Nanobody variants against a DUF4878 domain-containing protein

The target was a DUF4878 domain-containing protein from a Deltaproteobacteria bacterium.

Target sequence: MVSTDPGRNKVRMRHGTARALALSALLLAGCRAAANTPRGTAERFLDAHYVRIDLPAALEFTADLARHKVENEMRLVQGQTIDETTRKPSVHYRLLEEHPDGAEAVRYLYHGSIAIEDADRLERRWLVTVRLAGGSWRVTNYEEFEG

Starting nanobody, numbered sequentially rather than by an antibody scheme: QVQLQESGGGLVQPGSSLRLSCAASGFPFDKFNMHWVRQAPGKGPEWVSIISADGGTTNYATSVKGRFSISRDNPSKTLYLQMNSLRPEDSAVYYCARDPGPSSGGFYFINPLAYRGQGTQVTVSS

Here is the predicted structure of the unmutated complex.
């Protein structure tokens, strides 16, 4: 868990380490890792946005153009219930490339694979731009391409 | 306000063809993926097909692949489902539904029955 020592908080989070607990508890599997890394931020956004389709959670990882994109999506689905009975695509992704741009920005290229029900999978590339703002990493843009 | 109106259903014999239409209004149709979903009595909704906003990508449930063809005409804001070689198990109310987000990456299928029309009944019986 995060300590009161800022320097220790900057050490590679061990959320490590074996996925332990914090308080054991509560923790959703996969831990409550604090996601104050650029890759962790990108992947928590992908999980919320593409995998769980949890737009409020996705919005919390965003800034700039990405925030605008997610806010527009939220407006378009206003009034629609998304819950455990909602049928969702099967989505998997893996990191292909990492492109730092100075110390405060990174672009990540992911391969994404999407299937609705038992249909053939659709293959996509997702380019996710993450920037450090105010001590926290935020997704500032995301783009999708075929392939 | 979003409106979708399905038509073209009917009572037909096995092996017949039908073409369903879905008239859309109240949203920028050419910016959204569109779905067909069907629901038989006593069953949950079953996804049938998707077509991308520009019409370039289509996909189908395995139960209909090779027999059904989805298409769209963006100028007239109309979605179609051509159904060939109909079987009794295709009997259902058919609904069109829009993909709830315009984002190219997010929302191929959330809960299509929340944004759908009244449906059109297809009954295939001998």
């Amino acid at each position: 868990m995060v300590s009161t020592d800022p320097g220790r908080n900057k050490v590679r989070m061990r959320h490590g380490t074996a996925r332990a607990l914090a308080l054991s508890a509560l923790l959703l599997a996969g831990c409550r890792a604090a996601a104050n890394t650029p890759r962790g931020t990108a992947e928590r956004f992908l999980d919320a946005h593409y995998v769980r389709i949890d737009l409020p959670a996705a919005l919390e990882f965003t800034a700039d153009l990405a925030r605008h994109k997610v806010e527009n999506e939220m407006r378009l689905v206003q009034g629609q219930t998304i819950d455990e009975t909602t049928r969702k695509p099967s989505v998997h992704y893996r990191l292909l490339e990492e492109h730092p741009d100075g110390a405060e920005a990174v672009r990540y290229l992911y391969h994404g694979s999407i299937a609705i029900e038992d249909a053939d999978r659709l293959e996509r590339r997702w380019l996710v731009t993450v920037r450090l703002a105010g001590g926290s990493w935020r997704v500032t843009n995301y783009e999708e391409f075929e392939g | 306000q979003v409106q979708l109106q399905e038509s073209g259903g009917g009572l037909v014999q096995p092996g017949s063809s039908l073409r369903l239409s879905c008239a859309a209004s109240g949203f920028p149709f050419d910016k959204f993926n569109m779905h067909w979903v069907r629901q038989a009595p006593g069953k949950g909704p079953e996804w049938v097909s998707i077509i991308s906003a520009d019409g370039g990508t289509t996909n189908y449930a395995t139960s209909v692949k090779g027999r059904f063809s989805i298409s769209r005409d963006n100028p007239s804001k109309t979605l179609y489902l051509q159904m060939n070689s109909l079987r009794p198990e295709d009997s259902a109310v058919y609904y069109c539904a829009r993909d709830p987000g315009p984002s190219s990456g997010g929302f191929y299928f959330i809960n299509p029955l929340a944004y759908r029309g009244q449906g059109t009944q297809v009954t295939v019986s001998s």

All structures and effects on binding described here came from computational prediction, and none was measured in a laboratory.

The first variant made the swaps Pro102Met and Phe107Arg in CDR3 of the starting nanobody, the initial baseline. Pro102 had rested against the target's Glu73 and Leu76, and Phe107 against its Ile53 and Leu55. Computed binding went down sharply. No reliable complex emerged, possibly because charged arginine suited that hydrophobic patch poorly.

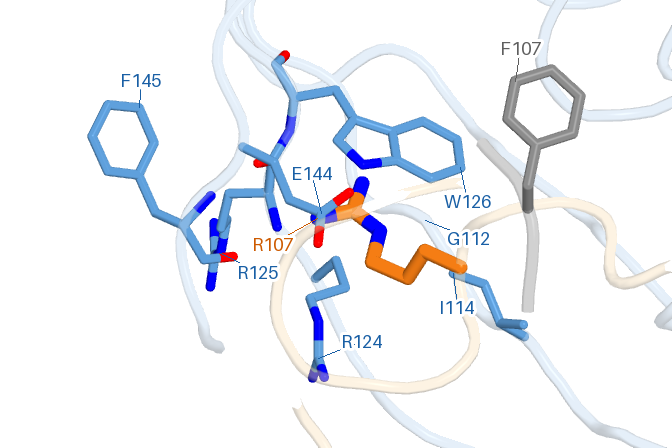
Phe107Arg overlaid on the baseline pose near target Ile114, Arg124 and Trp126, with the old side chain gray, the new one orange and target residues blue. The close-ups each come from a single predicted structure, whose polar contacts are dashed; the text counts only contacts that most of the models share.

Pro100Trp was paired with Tyr108Gln. The proline had grazed target Val77 and Gln80, while the tyrosine lay against target Ile114 and Ile116 and hydrogen-bonded to Arg124. Predicted binding was greatly reduced, and the nanobody could not be placed with confidence. Losing the tyrosine's broad ring or adding tryptophan's bulk could have been responsible.

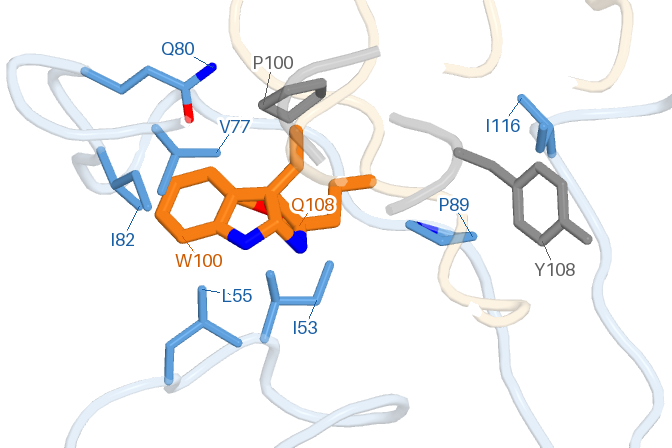
Tyr108Gln and Pro100Trp with target Val77, Gln80 and Ile116.

Next came Gly106Asp with Ile110Leu. Gly106 had lightly touched target Tyr50, and Ile110 had nestled among target Ile53, Ile82 and Thr86, its backbone hydrogen-bonded to that of Arg87. The pair was predicted to be damaging and left the pose uncertain. Leucine's different branching may have fitted less well, or aspartate may have constrained the loop.

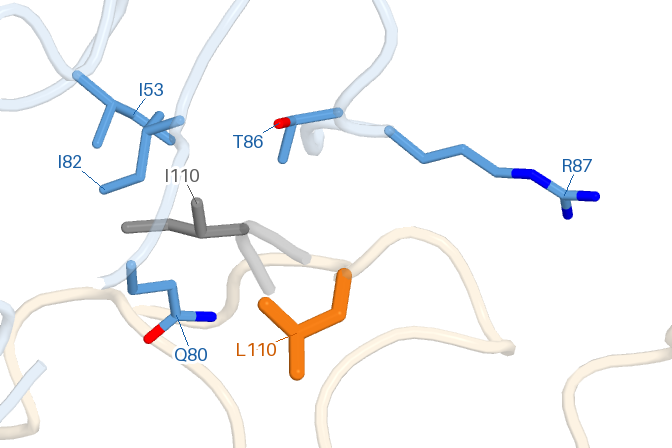
Ile110Leu among target Ile53, Ile82, Thr86 and Arg87.

Ser103Gly and Tyr108Ala changed a serine with no lasting target contact and the tyrosine on target Ile114 and Ile116. Computed binding fell steeply. There was no dependable structure, but alanine was probably too short to cover those isoleucines.

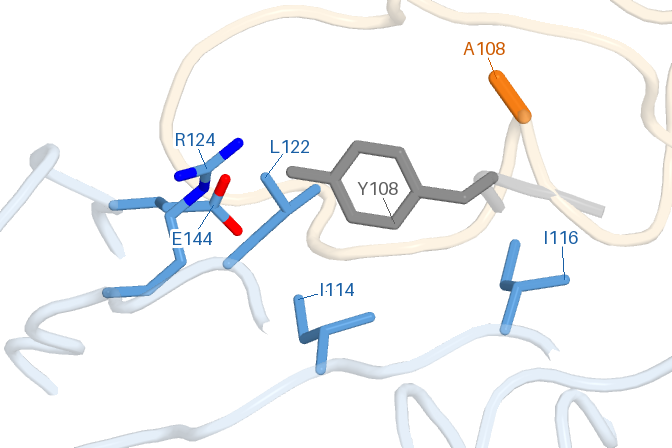
Tyr108Ala beside target Ile114, Ile116 and Arg124.

Another variant combined Arg98Phe with Phe109Tyr. Arg98, at the base of CDR3, had no steady partner on the target, whereas Phe109 leaned on target Arg87 and Ile116. This was predicted to be highly damaging, and no clear binding mode emerged. Arginine at this position often supports CDR3, so its loss may have altered the loop's shape.

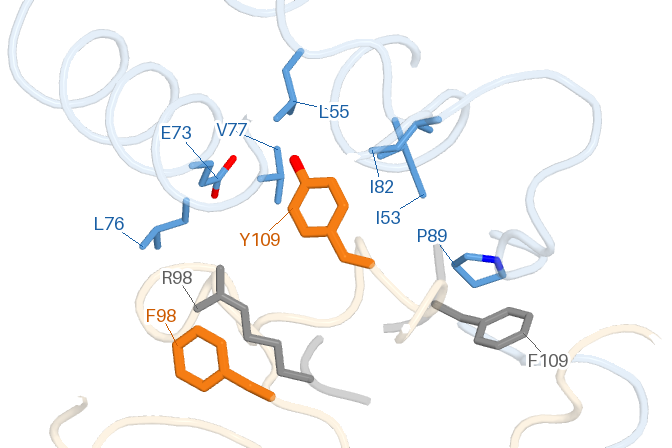
Phe109Tyr and Arg98Phe with target Ile53, Leu76 and Ile82.

Gly101Ile and Ser103Gly replaced a glycine that brushed target Val77 and the serine that lacked a regular contact. Predicted binding was reduced, with no trustworthy pose. Such sparse contacts did not explain the loss, though moving a glycine can change how a loop bends.

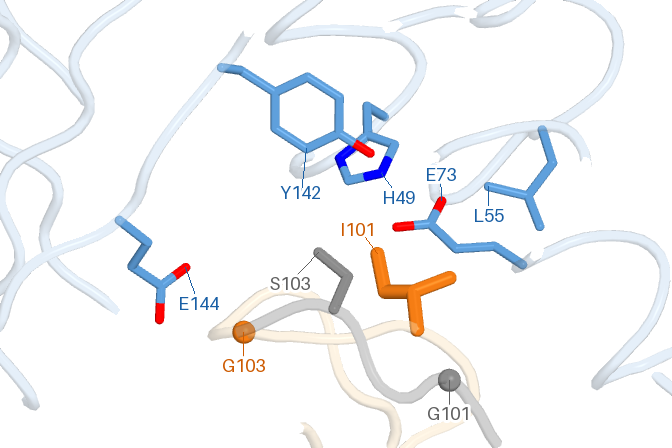
Gly101Ile and Ser103Gly with target His49, Leu55 and Glu73.

Gly106Glu accompanied Tyr108Leu, altering the glycine near target Tyr50 and the ring that met target Ile114, Ile116 and Arg124. Computed binding went far down, and the placement was unresolved. Leucine is hydrophobic but may have been a poor substitute for a flat ring, and the added charge could also have contributed.

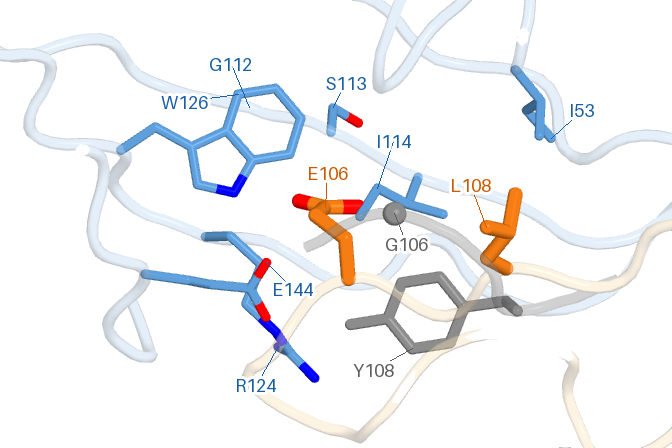
Tyr108Leu and Gly106Glu overlaid on the baseline pose near target Ile53, Ile114 and Arg124.

Ser103Gly was then combined with Gly106Pro. Of the old residues, only Gly106 had a contact, a faint one with target Tyr50. Predicted binding was reduced. No convincing complex formed, perhaps because proline could not adopt the backbone angles open to glycine.

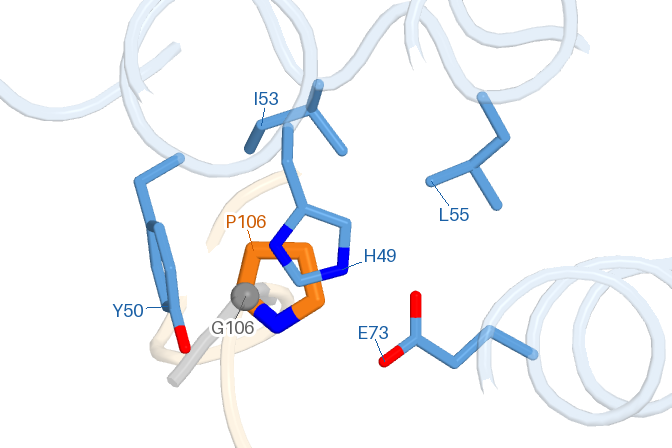
Gly106Pro near target His49, Tyr50 and Ile53.

Tyr108Gly and Ile110Phe involved two hydrophobic patches, the tyrosine's at target Ile114 and Ile116 and the isoleucine's at target Ile53 and Ile82. The swaps were predicted to be severely damaging and gave no reliable pose. Glycine probably left the first patch bare, while phenylalanine may have crowded the second.

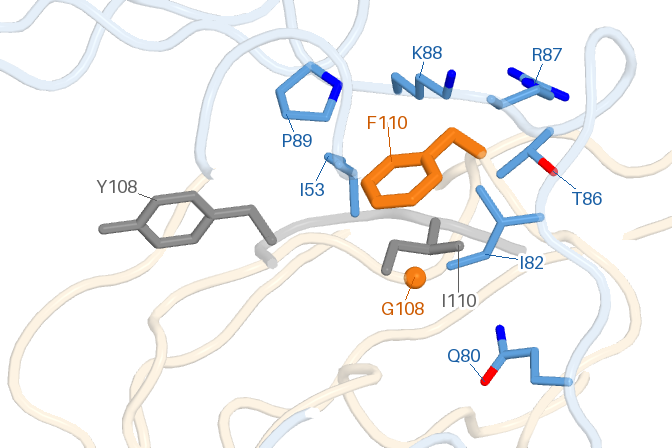
Ile110Phe and Tyr108Gly overlaid on the baseline pose near target Ile53, Ile82 and Thr86.

Asn59Arg came with Phe107Lys. Asn59, in CDR2, had hydrogen-bonded to the backbone of target Asp120, and Phe107 had covered target Ile53 and Leu55. Computed binding dropped a long way. The structure was uncertain, but long cationic side chains plausibly suited neither a short polar link nor a nonpolar surface.

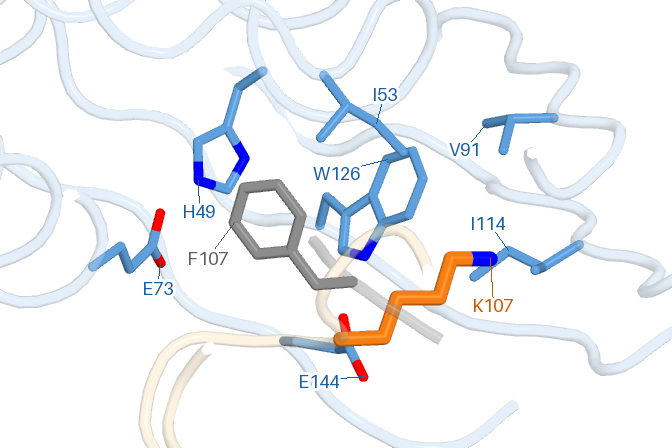
Phe107Lys overlaid on the baseline pose near target His49, Ile53 and Glu73.

Phe32Leu and Tyr108Asn exchanged a CDR1 ring on target Leu76 and the CDR3 ring on target Ile114 and Ile116. Predicted binding was much reduced, without a settled pose. Both replacements were smaller, so lost hydrophobic coverage was a likely cause.

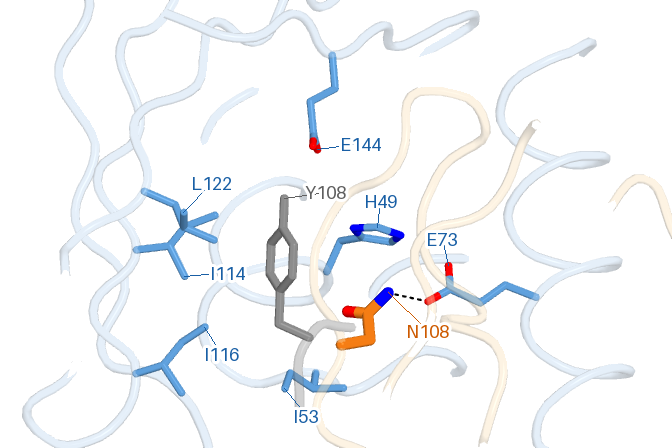
Tyr108Asn with target Ile114, Ile116 and Leu122.

Asn59Lys and Ser104Arg changed the asparagine bonded to the backbone of target Asp120 and a serine with no consistent contact. The combination was predicted to be very damaging. It yielded no dependable complex, though lysine may have been too long to preserve the hydrogen bond.

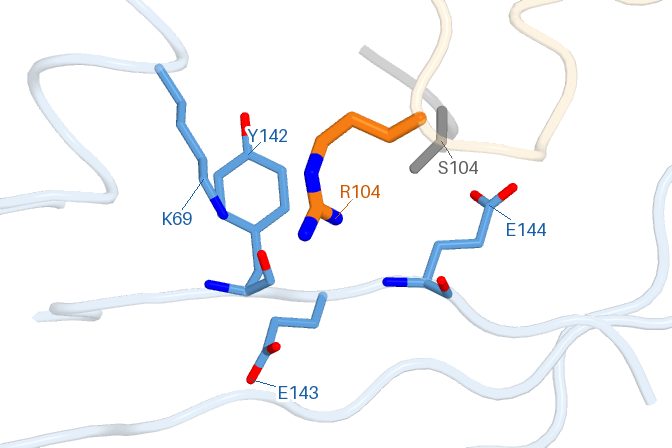
Ser104Arg overlaid on the baseline pose near target Lys69, Tyr142 and Glu144.

Pro100Ser was paired with Phe109Tyr. The proline had skimmed target Val77 and Gln80, and the phenylalanine had lain against target Arg87 and Ile116. Computed binding went up, and this variant became the baseline. Ser100 made only light contacts, now including target Thr86. Tyr109 occupied a different site, among target Arg52, Ile53, Ile82, Thr86, Lys88 and Pro89, and hydrogen-bonded to the backbone of target Val51. A ring with a polar tip probably suited this partly polar pocket, and removing the proline may have helped it get there. The same tyrosine had fared badly alongside Arg98Phe, so the accompanying swap evidently mattered.

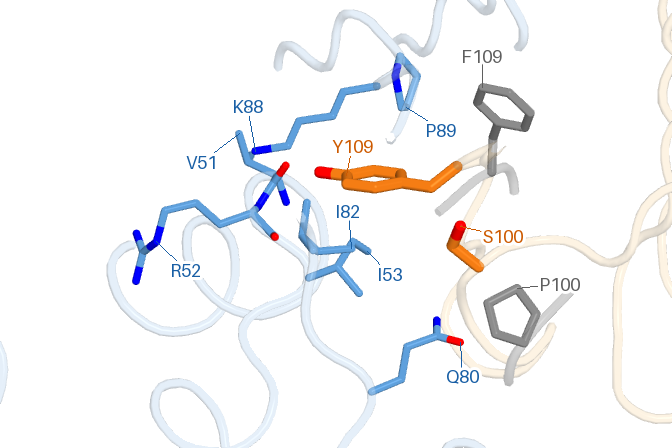
Phe109Tyr and Pro100Ser with target Val51, Ile53, Gln80 and Ile82.

On that baseline, Ser103Gly was combined with Phe107Leu. Ser103 still had no steady contact, and Phe107 now touched target His49, Ile53, Leu55 and Glu73. Predicted binding was improved, and both swaps were carried forward. Gly103 also lacked a stable contact, while Leu107 sat against target His49, Tyr50 and Ile53. A smaller hydrophobic side chain may have fitted there more easily, although extra loop flexibility could also have helped.

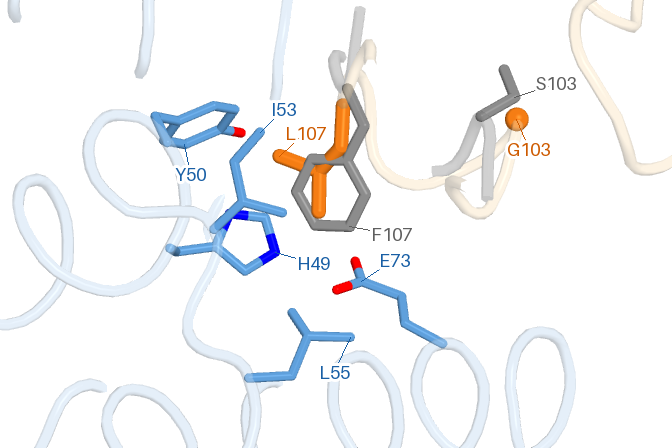
Phe107Leu and Ser103Gly with target His49, Tyr50 and Ile53.

Phe32Val and Tyr108Asp followed. In the new baseline, Phe32 met target Leu76, and Tyr108 lay across target Ile114, Ile116 and Leu122. Computed binding went down heavily, leaving no credible pose. Burying a carboxylate against those nonpolar residues would probably have been costly.

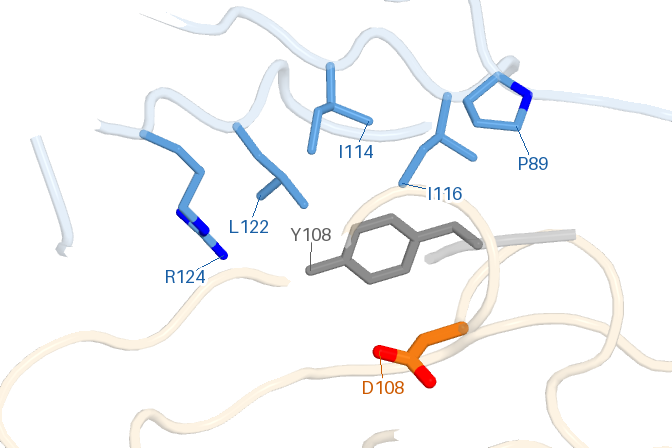
Tyr108Asp beside target Ile114, Ile116 and Leu122.

Ser100Gly and Tyr108Ala altered the serine that made a backbone hydrogen bond with target Gln80 and the tyrosine on target Ile114, Ile116 and Leu122. Predicted binding was strongly reduced. The nanobody shifted, leaving Gly100 just grazing target Leu76 and Ala108 without a steady contact. Its Lys31 and Phe32 left target Leu76, and its Thr57 left target Leu122. Nanobody Ser104 now met target Glu73, and nanobody Ser52 hydrogen-bonded to target Glu146, but the nanobody's Asp54 also came near that like charge. The shift suggested that the tyrosine had helped hold the interface in register.

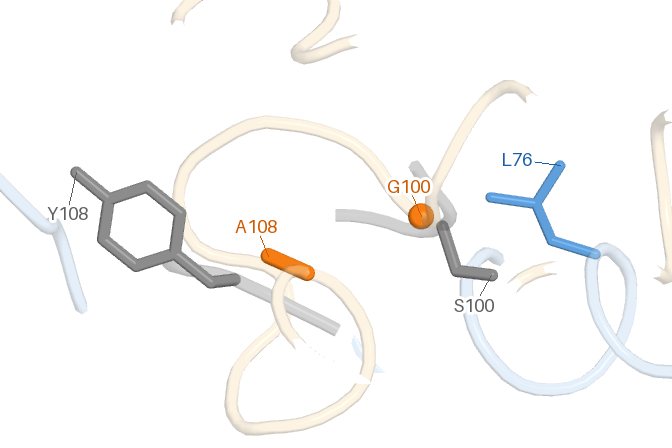
Tyr108Ala and Ser100Gly with target Leu76, the baseline nanobody overlaid on the new pose.

Pro102Tyr was tried with Gly105Leu. The proline had packed against target Glu73, Leu76 and Val77, and the glycine had brushed target His49, Tyr50 and Glu73. The pair was predicted to be highly damaging. No firm placement was found, perhaps because the target's helices left little room for larger side chains.

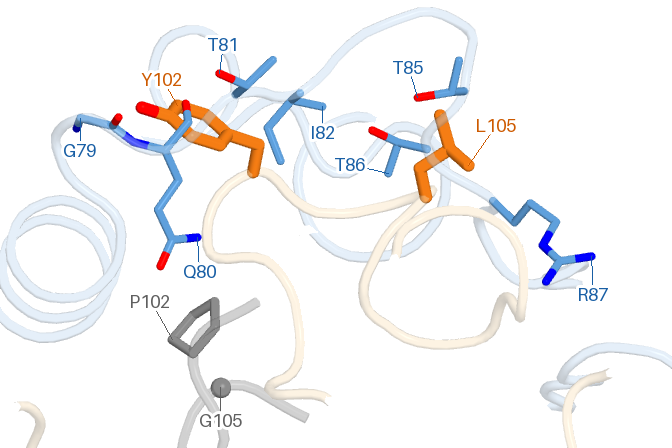
Pro102Tyr and Gly105Leu overlaid on the baseline pose, with target Gln80, Ile82 and Thr86.

Arg98Ser and Pro112Glu replaced an arginine that now hydrogen-bonded to target Gln80 and a proline in glancing contact with target Thr85 and Arg87. Computed binding fell sharply, and the pose was uncertain. Losing that bond, or support at either end of CDR3, may have been the cause.

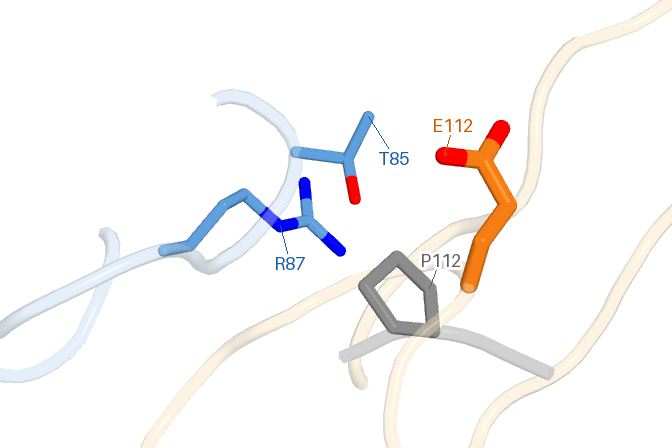
Pro112Glu overlaid on the baseline pose near target Thr85 and Arg87.

The best design overall carried Pro100Ser, Ser103Gly, Phe107Leu and Phe109Tyr. Its predicted binding was greatly improved over the start, and its interface was modelled with confidence.

Final sequence: QVQLQESGGGLVQPGSSLRLSCAASGFPFDKFNMHWVRQAPGKGPEWVSIISADGGTTNYATSVKGRFSISRDNPSKTLYLQMNSLRPEDSAVYYCARDSGPGSGGLYYINPLAYRGQGTQVTVSS

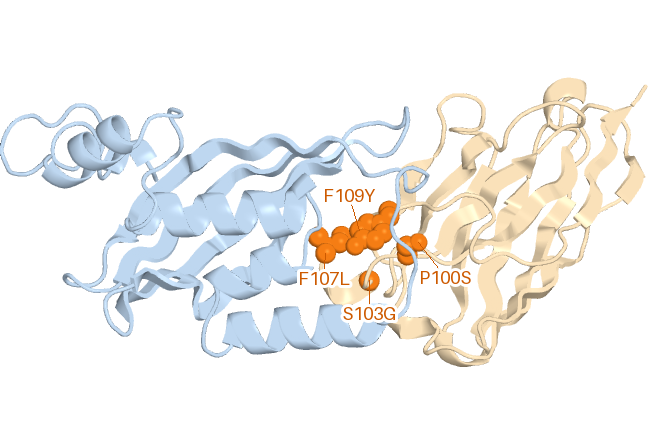
The whole final complex, with the target pale blue, the nanobody pale orange and side chains that differ from the start as orange spheres.

Overall, the predictions favored a CDR3 that covered the target's hydrophobic patches, although swaps always came in pairs and individual preferences remained inferences. Nanobody position 108 appeared to need a broad ring over target Ile114, Ile116 and Leu122: every variant that replaced the tyrosine lost much predicted binding, though no other aromatic was tried. The favored design placed leucine at 107 against target His49, Tyr50 and Ile53, and tyrosine at 109 against target Ile53, Ile82 and Thr86, with small residues at nanobody positions 100 and 103. It kept the compact Pro102 and aromatic Phe32 on target Leu76, and the unvaried Trp47 and Ile50 on target Ile116.

Polar links completed the modelled interface. Nanobody Arg98 and Ser100 bonded to target Gln80, its Ile110 backbone and Asn111 to target Arg87 and Thr86, and its Thr57 to target Arg124 and Glu146. The nanobody's Asn59, Thr62 and Lys65 held the acidic target loop at Asp118 and Asp120. The predictions disfavored nanobody variants with positive charge at 59 or 107, bulky residues at 100 to 102 or 105, an acid or proline at 106, or a replacement for Phe32, Arg98, Tyr108 or Ile110.